The target is an NTR domain-containing protein from the rotifer Adineta steineri, and the sequence used here may be just one domain of it.

Target sequence: MMYSLLLFTVLIGSTISCKCAMHPALNEDFQKTHTIFMGSVVSKSQSPTLIDAVEYTMKVEEAYKGTSVGAILIVRARVNGASCGIGDISVGDHWQMWLSEDGTTNSCTRSTSDINENRAELQQLANQ

The binder is a nanobody, and both chains are numbered sequentially, without an antibody numbering scheme.

Starting nanobody: QVQLQESGGGLVQAGGSLRLSCAASGNIPNIVLTGWYRQAPGKERELVASISSDGDTFYADSVKGRFTISRDNAKNTVYLQMNSLKPEDTAVYYCAAYARPPGGDPSELYELPAYWGQGTQVTVSS

The predicted pose of the binder on its target:
Amino acid sequence: MMYSLLLFTVLIGSTISCKCAMHPALNEDFQKTHTIFMGSVVSKSQSPTLIDAVEYTMKVEEAYKGTSVGAILIVRARVNGASCGIGDISVGDHWQMWLSEDGTTNSCTRSTSDINENRAELQQLANQ
Amino acid sequence: QVQLQESGGGLVQAGGSLRLSCAASGNIPNIVLTGWYRQAPGKERELVASISSDGDTFYADSVKGRFTISRDNAKNTVYLQMNSLKPEDTAVYYCAAYARPPGGDPSELYELPAYWGQGTQVTVSS
Repeated sequence: MMYSLLLFTVLIGSTISCKCAMHPALNEDFQKTHTIFMGSVVSKSQSPTLIDAVEYTMKVEEAYKGTSVGAILIVRARVNGASCGIGDISVGDHWQMWLSEDGTTNSCTRSTSDINENRAELQQLANQ
Repeated sequence: QVQLQESGGGLVQAGGSLRLSCAASGNIPNIVLTGWYRQAPGKERELVASISSDGDTFYADSVKGRFTISRDNAKNTVYLQMNSLKPEDTAVYYCAAYARPPGGDPSELYELPAYWGQGTQVTVSS
């Protein structure tokens, strides 16, 4: 039974998962985000320095902030949900990406495979 | 700096095949992605196919199943095999290489600069 109590404590520690604050309003989130675009994944590779992370090479198809249509960007994200990962994206997939200055994103951002989410408002914000 | 030399374009009848070559020189290890673009008269330049330094490939929907991109690392050359050619494939085809700038931090966000070949004409007659 003493072993079971120690295992219980370890199991409680292992239940810590990714927890996100609520997103700011779209306008506020737009202002504080470095780079926002919709694009397609043209290649990917495993990160050599970050466990459970992928570097995606993406072609910018619609640019909302911090980039231009036709640019090729390196996007970095973890895979595992417990690490706030966004899953393992496939070559050919389209994503709307919300990036930090270092090109990273995670599941707590507005990054999404639903490329139409907020698209009209993002286009309006990009024109301001 | 990266320099690209394209070859292999020409005139072919519909249903025929051509193989384009893009030979690279210069800062080869910094190349992240090599792509083939095409531009038809009155149209925007479009990405047709790409291959990464890790061998990942990407194809535009209009060419899937007909075109194959490949690389010969010993020759630093990227190929575009174009089969079942259609008149709609008529365009100037350009090779582009996207490379990391020398001395950059590999963990930083990088808009990769592009280096372009001169273009090669592909004409598909009906």

The site lies mostly on the target's strands, including Ser40 to Ser45, Glu55 and Ala71 to Arg76, along with loop residues Val91 and Glu101 to Gly103. Every structure here, and every gain, loss or tie, is a computational estimate rather than a measurement. Each trial makes swaps in the template, meaning the best binder so far, and is judged against it.

In silico, histidine in place of Phe58, together with glutamine in place of Pro106, should greatly lower affinity for the target. In the template, Phe58 of CDR2 rests on the target's Val42, Val91 and Gly92, while the backbone of Pro106 in CDR3 hydrogen-bonds to target Arg76. The variant has no reliable pose. Histidine is more polar than this patch may tolerate, and losing proline could loosen the loop, but either swap could be responsible.

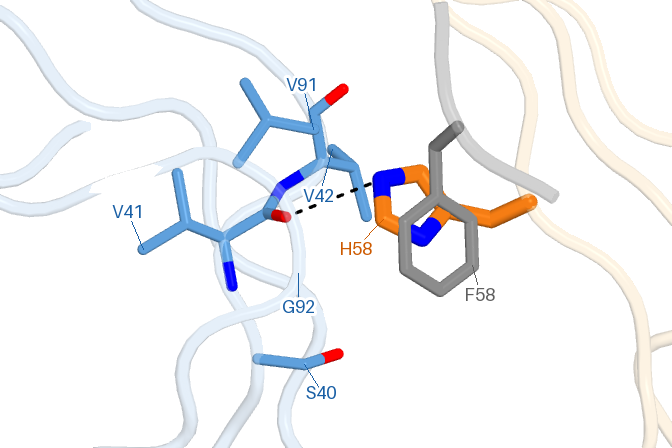
Histidine in place of Phe58 near target Val42, Val91 and Gly92, with the old side chain gray, the new one orange and target residues blue. The close-ups each come from a single predicted structure, whose polar contacts are dashed; the discussion ignores those that don't recur across predictions.

Consider valine in place of Arg100, which is predicted to make binding much worse. This CDR3 arginine forms a salt bridge with target Glu55, though it also sits near the like charge of target Arg76. Valine is short and uncharged, and the complex no longer models convincingly. The bridge seems to be worth more than any relief from repulsion.

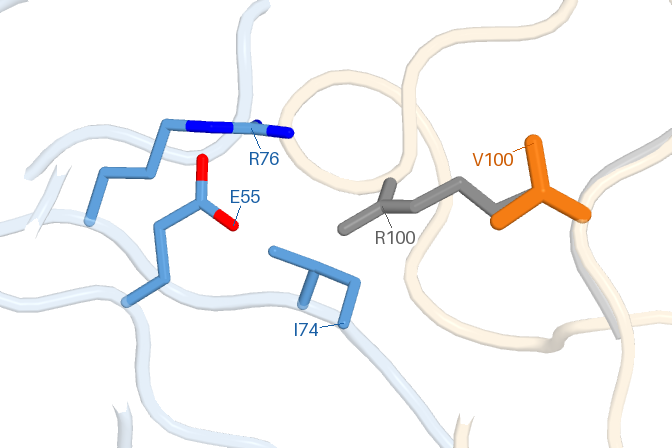
Valine in place of Arg100, laid onto the template's pose, with target Glu55, Ile74 and Arg76.

The predicted effect of phenylalanine in place of Asp56 on binding is neutral. In CDR2, the aspartate lies against target Ser43 and hydrogen-bonds to the backbone of target Lys44. Phenylalanine gives up both and leans on target Val91 instead, so a hydrophobic contact may roughly repay the lost polar one. The template keeps its aspartate.

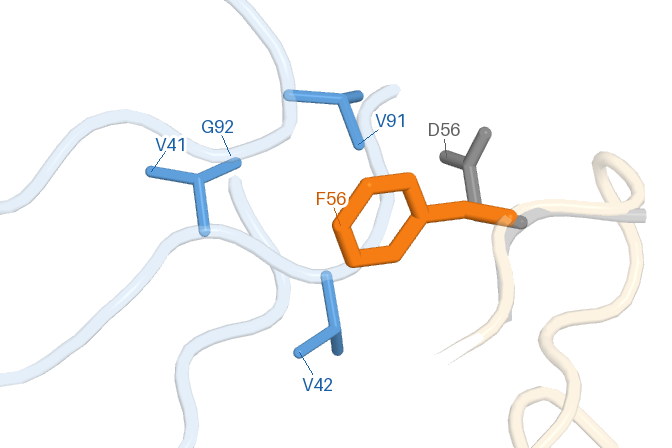
Phenylalanine in place of Asp56, with the old binder laid onto the new pose, near target Val42, Val91 and Gly92.

In silico, tryptophan in place of Glu111 should sharply lower affinity. The CDR3 glutamate lies across target Ala71 and Leu73, which might seem to invite a hydrophobic replacement. Yet no dependable pose emerges. The rigid indole may be too bulky here, between binder residues 110 and 112, whose backbones pair with the target's strand.

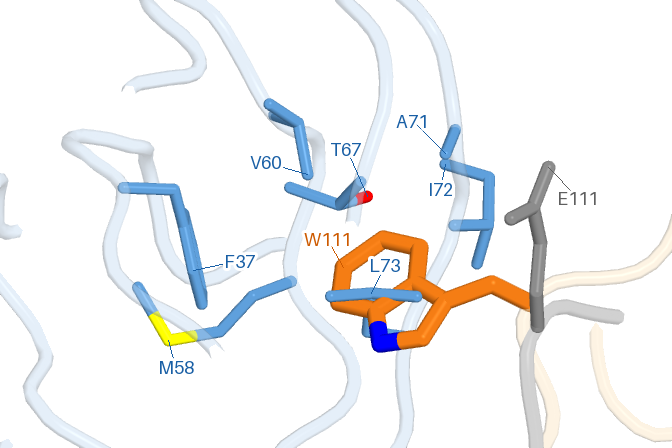
Tryptophan in place of Glu111, laid onto the template's pose, among target residues including Ala71, Ile72 and Leu73.

Consider alanine in place of Gly104, which is expected to improve binding greatly. Neither residue makes lasting contact with the target, so direct contacts do not explain the gain. Further along CDR3, however, Leu109 acquires a backbone-to-backbone hydrogen bond with target Glu101. Alanine allows fewer backbone conformations than glycine and may settle the loop in a useful shape. This variant becomes the template.

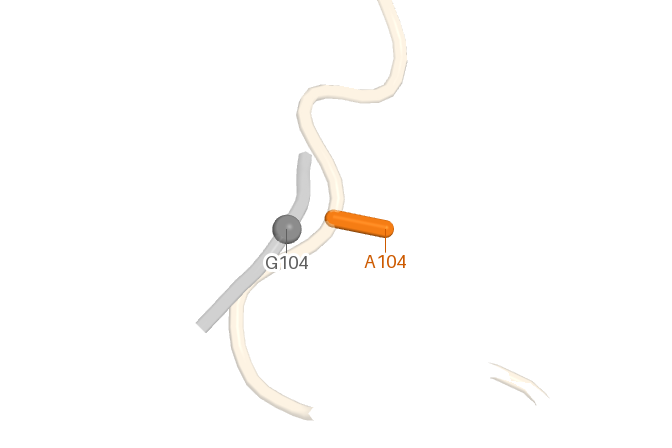
Alanine in place of Gly104, with no target residue close enough to be drawn.

The computed effect of tyrosine in place of Arg100 is strongly negative. Tyrosine offers more reach than valine and can donate a hydrogen bond, but it has no positive charge to pair with target Glu55. Again the binding pose is uncertain, which suggests that size and polarity cannot substitute for the salt bridge.

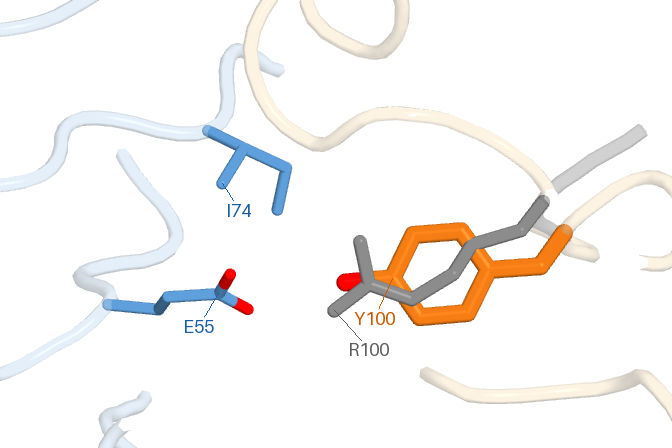
Tyrosine in place of Arg100, laid onto the template's pose, with target Glu55 and Ile74.

In silico, glutamine in place of Leu33, combined with glycine in place of Asp56, should lower affinity substantially. Leu33 of CDR1 normally covers target Val42, and Asp56 holds the neighbouring Ser43 and Lys44. One swap brings a polar amide to a hydrophobic contact, and the other removes a hydrogen-bonding side chain. The pair yields no trustworthy pose, and their separate costs are unknown.

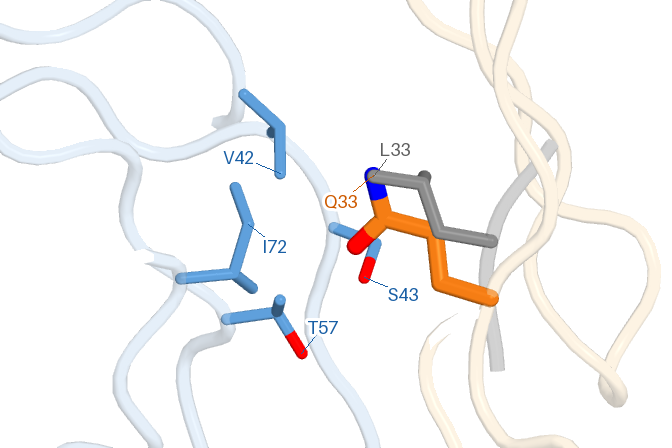
Glutamine in place of Leu33, with target Val42, Ser43, Thr57 and Ile72.

Consider arginine in place of Asp56 along with phenylalanine in place of Leu112, which together are predicted to weaken binding severely. Arginine reverses the charge beside target Lys44 and cannot accept a hydrogen bond as aspartate does. Leu112 in CDR3 pairs its backbone with target Ile72 and nestles against that residue and Ile74, where a ring may fit poorly. With no reliable model of the complex, either explanation remains possible.

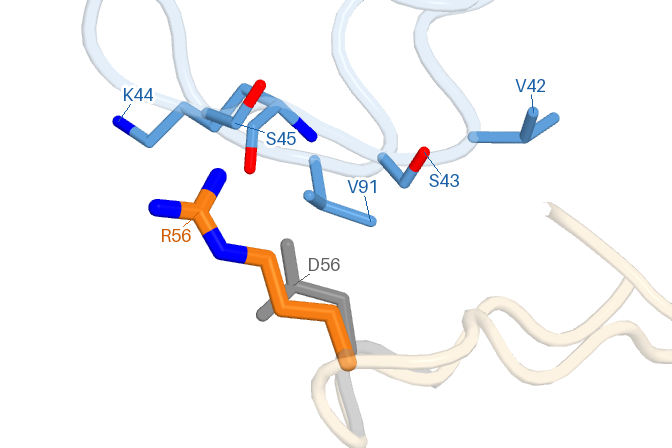
Arginine in place of Asp56, laid onto the template's pose, with target Val42 to Ser45 and Val91.

The modelled effect of lysine in place of Arg100 on binding is negative. Lysine preserves the salt bridge to target Glu55, and the loss is milder than with valine or tyrosine. Charge therefore seems to be only part of the requirement. The contacts do not show what is missing, though arginine's longer reach and flat guanidinium group may give better geometry.

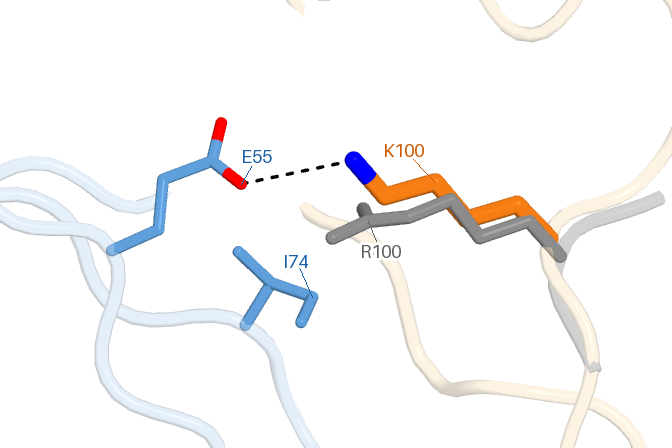
Lysine in place of Arg100, with target Glu55 and Ile74.

In silico, asparagine in place of Asp56 should lower affinity by a wide margin. Although nearly identical in shape, asparagine keeps only the contact with target Ser43 and loses the hydrogen bond to the target's Lys44 backbone. A neutral amide is a weaker acceptor than a carboxylate. Unlike phenylalanine in the earlier template, it gains no contact with target Val91 that might compensate.

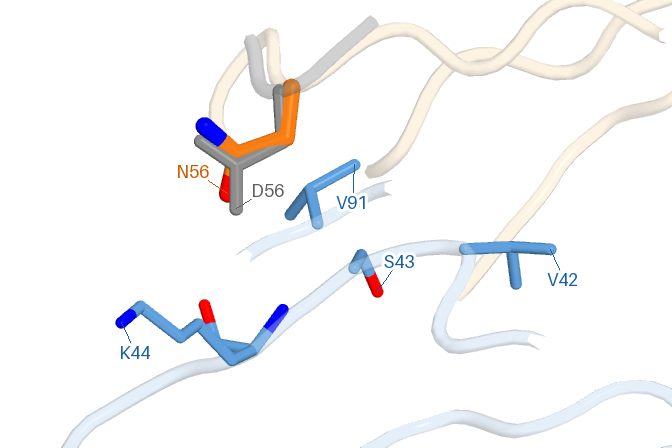
Asparagine in place of Asp56, with target Val42, Ser43, Lys44 and Val91.

Consider isoleucine in place of Tyr110, which is expected to improve binding. In the current template, this CDR3 tyrosine only grazes target Ile72 to Ile74. Isoleucine packs against Ile74 and restores the backbone hydrogen bond to it seen in the starting design. Beta-branched residues favor extended strands, which may help this pairing. Binder Pro106 loses its bond to target Arg76, but the swap is carried forward.

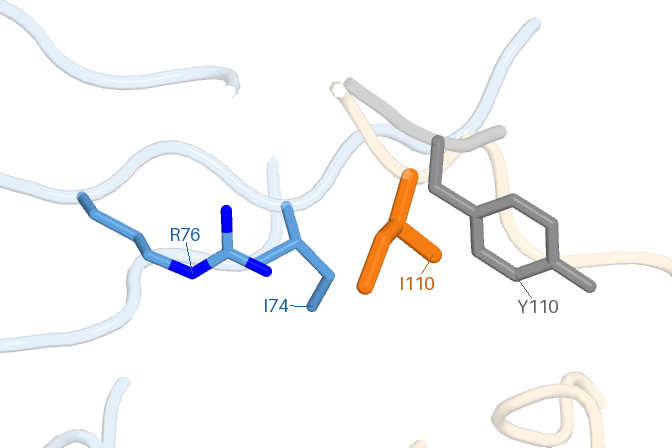
Isoleucine in place of Tyr110, with target Ile74 and Arg76.

The predicted effect of phenylalanine in place of Leu33 is strongly negative. The ring reaches beyond target Val42 to Thr57 and Ile72, but the surrounding interface rearranges. Binder Leu47 moves from target Lys59 to Val42, binder Ser50 bonds to the Val42 backbone, and binder Pro106 regains target Arg76. Meanwhile, Asp56 loses its hold on target Ser43 and Lys44. The extra bulk apparently displaces the binder at a cost that the new contacts do not cover.

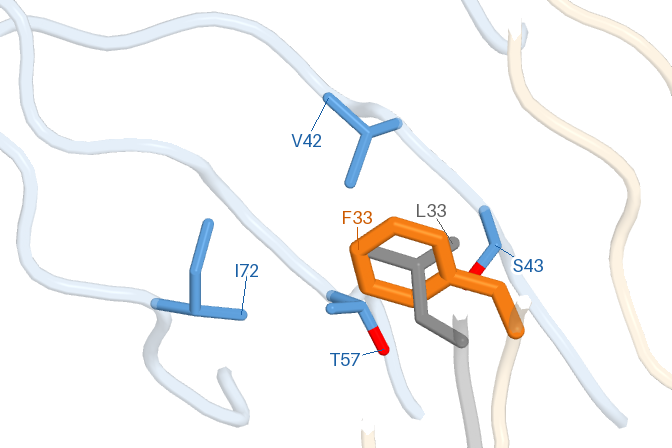
Phenylalanine in place of Leu33, with target Val42, Ser43, Thr57 and Ile72.

In silico, phenylalanine in place of Leu109 should reduce affinity steeply. The leucine sits against target Thr35 and Gly103 and pairs its backbone with target Glu101. Phenylalanine loses all of this, and its backbone bonds to target Arg76 instead, as does that of binder Pro106. Binder Ile110 shifts its packing from target Ile74 to Leu73, and binder Leu33 picks up target Ile72. The ring seems too large for the leucine's niche.

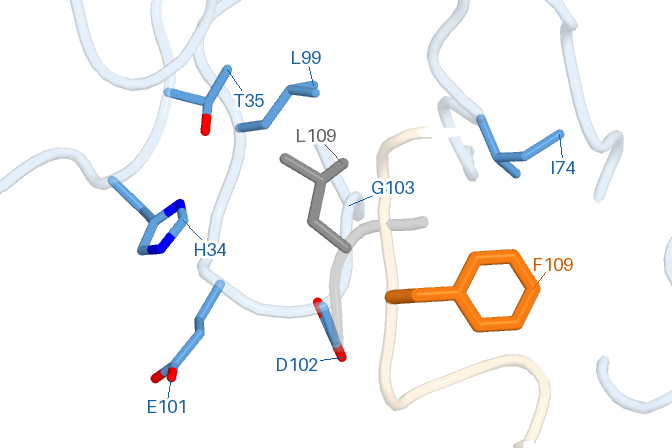
Phenylalanine in place of Leu109, with target residues including Thr35, Leu99, Glu101 and Gly103.

Consider valine in place of Leu109, which is predicted to worsen binding, though less drastically. Valine keeps no persistent contact with the target, and the return of the bond from binder Pro106 to target Arg76 does not rescue it. With a shorter and a bulkier residue both losing the same contacts, leucine's particular length and shape appear to matter.

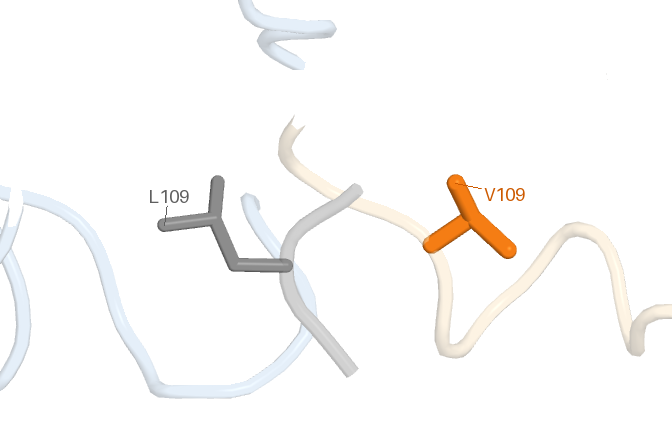
Valine in place of Leu109, with the old binder laid onto the new pose and no target residue close enough to be drawn.

The computed effect of aspartate in place of Leu33, paired with serine in place of Thr57, is strongly negative. Binder Thr57 in CDR2 only brushes target Val91, whereas aspartate brings a charge to the hydrophobic contact with target Val42. That makes position 33 the likelier cause, but the swaps are not tested apart and the pose is too uncertain to tell.

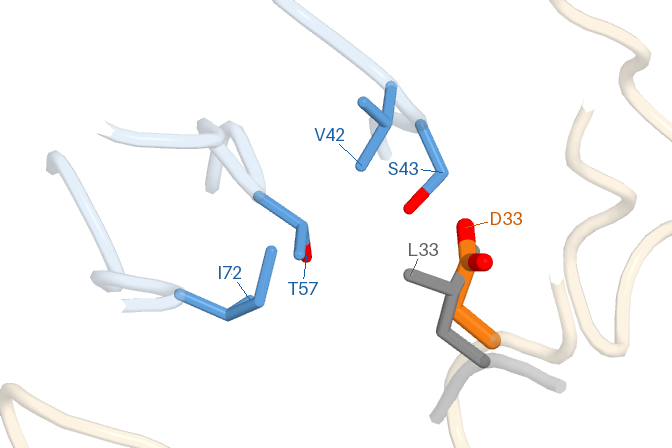
Aspartate in place of Leu33, with target Val42, Ser43, Thr57 and Ile72.

In silico, phenylalanine in place of Tyr98, together with lysine in place of Glu108, should raise affinity. Both lie in CDR3. Phenylalanine keeps the tyrosine's contact with target Ile72. Glu108 makes only glancing contact with target Arg76, Glu101 and Asp102, whereas lysine lies along Glu101 and forms a salt bridge with it. On the binder, Pro106 also recovers its bond to target Arg76, Leu109 reaches target Leu73, and Arg100 no longer sits close to Arg76. Reversing the charge beside an acidic loop is a plausible explanation, although neither swap is isolated. Both are kept.

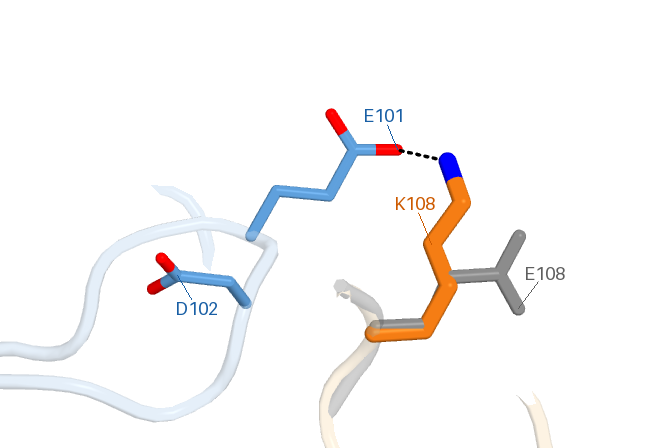
Lysine in place of Glu108, with target Glu101 and Asp102.

This variant is the best overall, carrying Phe98, Ala104, Lys108 and Ile110. It has a confidently modelled interface and is predicted to bind far better than the starting nanobody.

Final nanobody: QVQLQESGGGLVQAGGSLRLSCAASGNIPNIVLTGWYRQAPGKERELVASISSDGDTFYADSVKGRFTISRDNAKNTVYLQMNSLKPEDTAVYYCAAFARPPGADPSKLIELPAYWGQGTQVTVSS

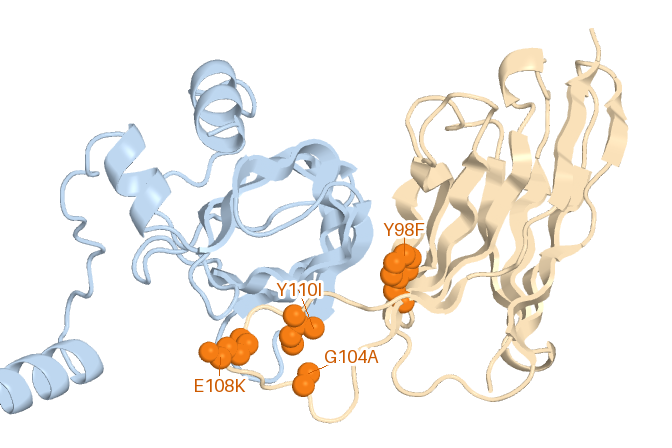
The whole final complex, with the target pale blue, the binder pale orange and side chains that differ from the start as orange spheres.

The predictions favor a CDR3 that runs along the target's Ile72 to Ile74 strand, pairing its backbone through binder Ile110 and Leu112 and covering the strand with hydrophobic side chains. They favor leucine at binder position 109, against target Thr35, Leu73 and Gly103, and alanine over glycine at 104, probably for loop shape. Target Glu55 is best met by arginine at 100. Lysine at 108 appears to suit target Glu101, with the caveat that it is tested only alongside Phe98, which rests on target Ile72.

Around target Val42 and Val91, the preferred models retain binder Leu33 and Phe58, with Asp56 bonding to the target's Lys44 backbone, though phenylalanine at 56 ties in the starting design. The predictions argue against large aromatic rings at binder positions 33, 109 and 111, valine at 109, asparagine at 56 and uncharged residues at 100. Polar replacements at 33 and 58 also look unpromising, on the weaker evidence of paired swaps.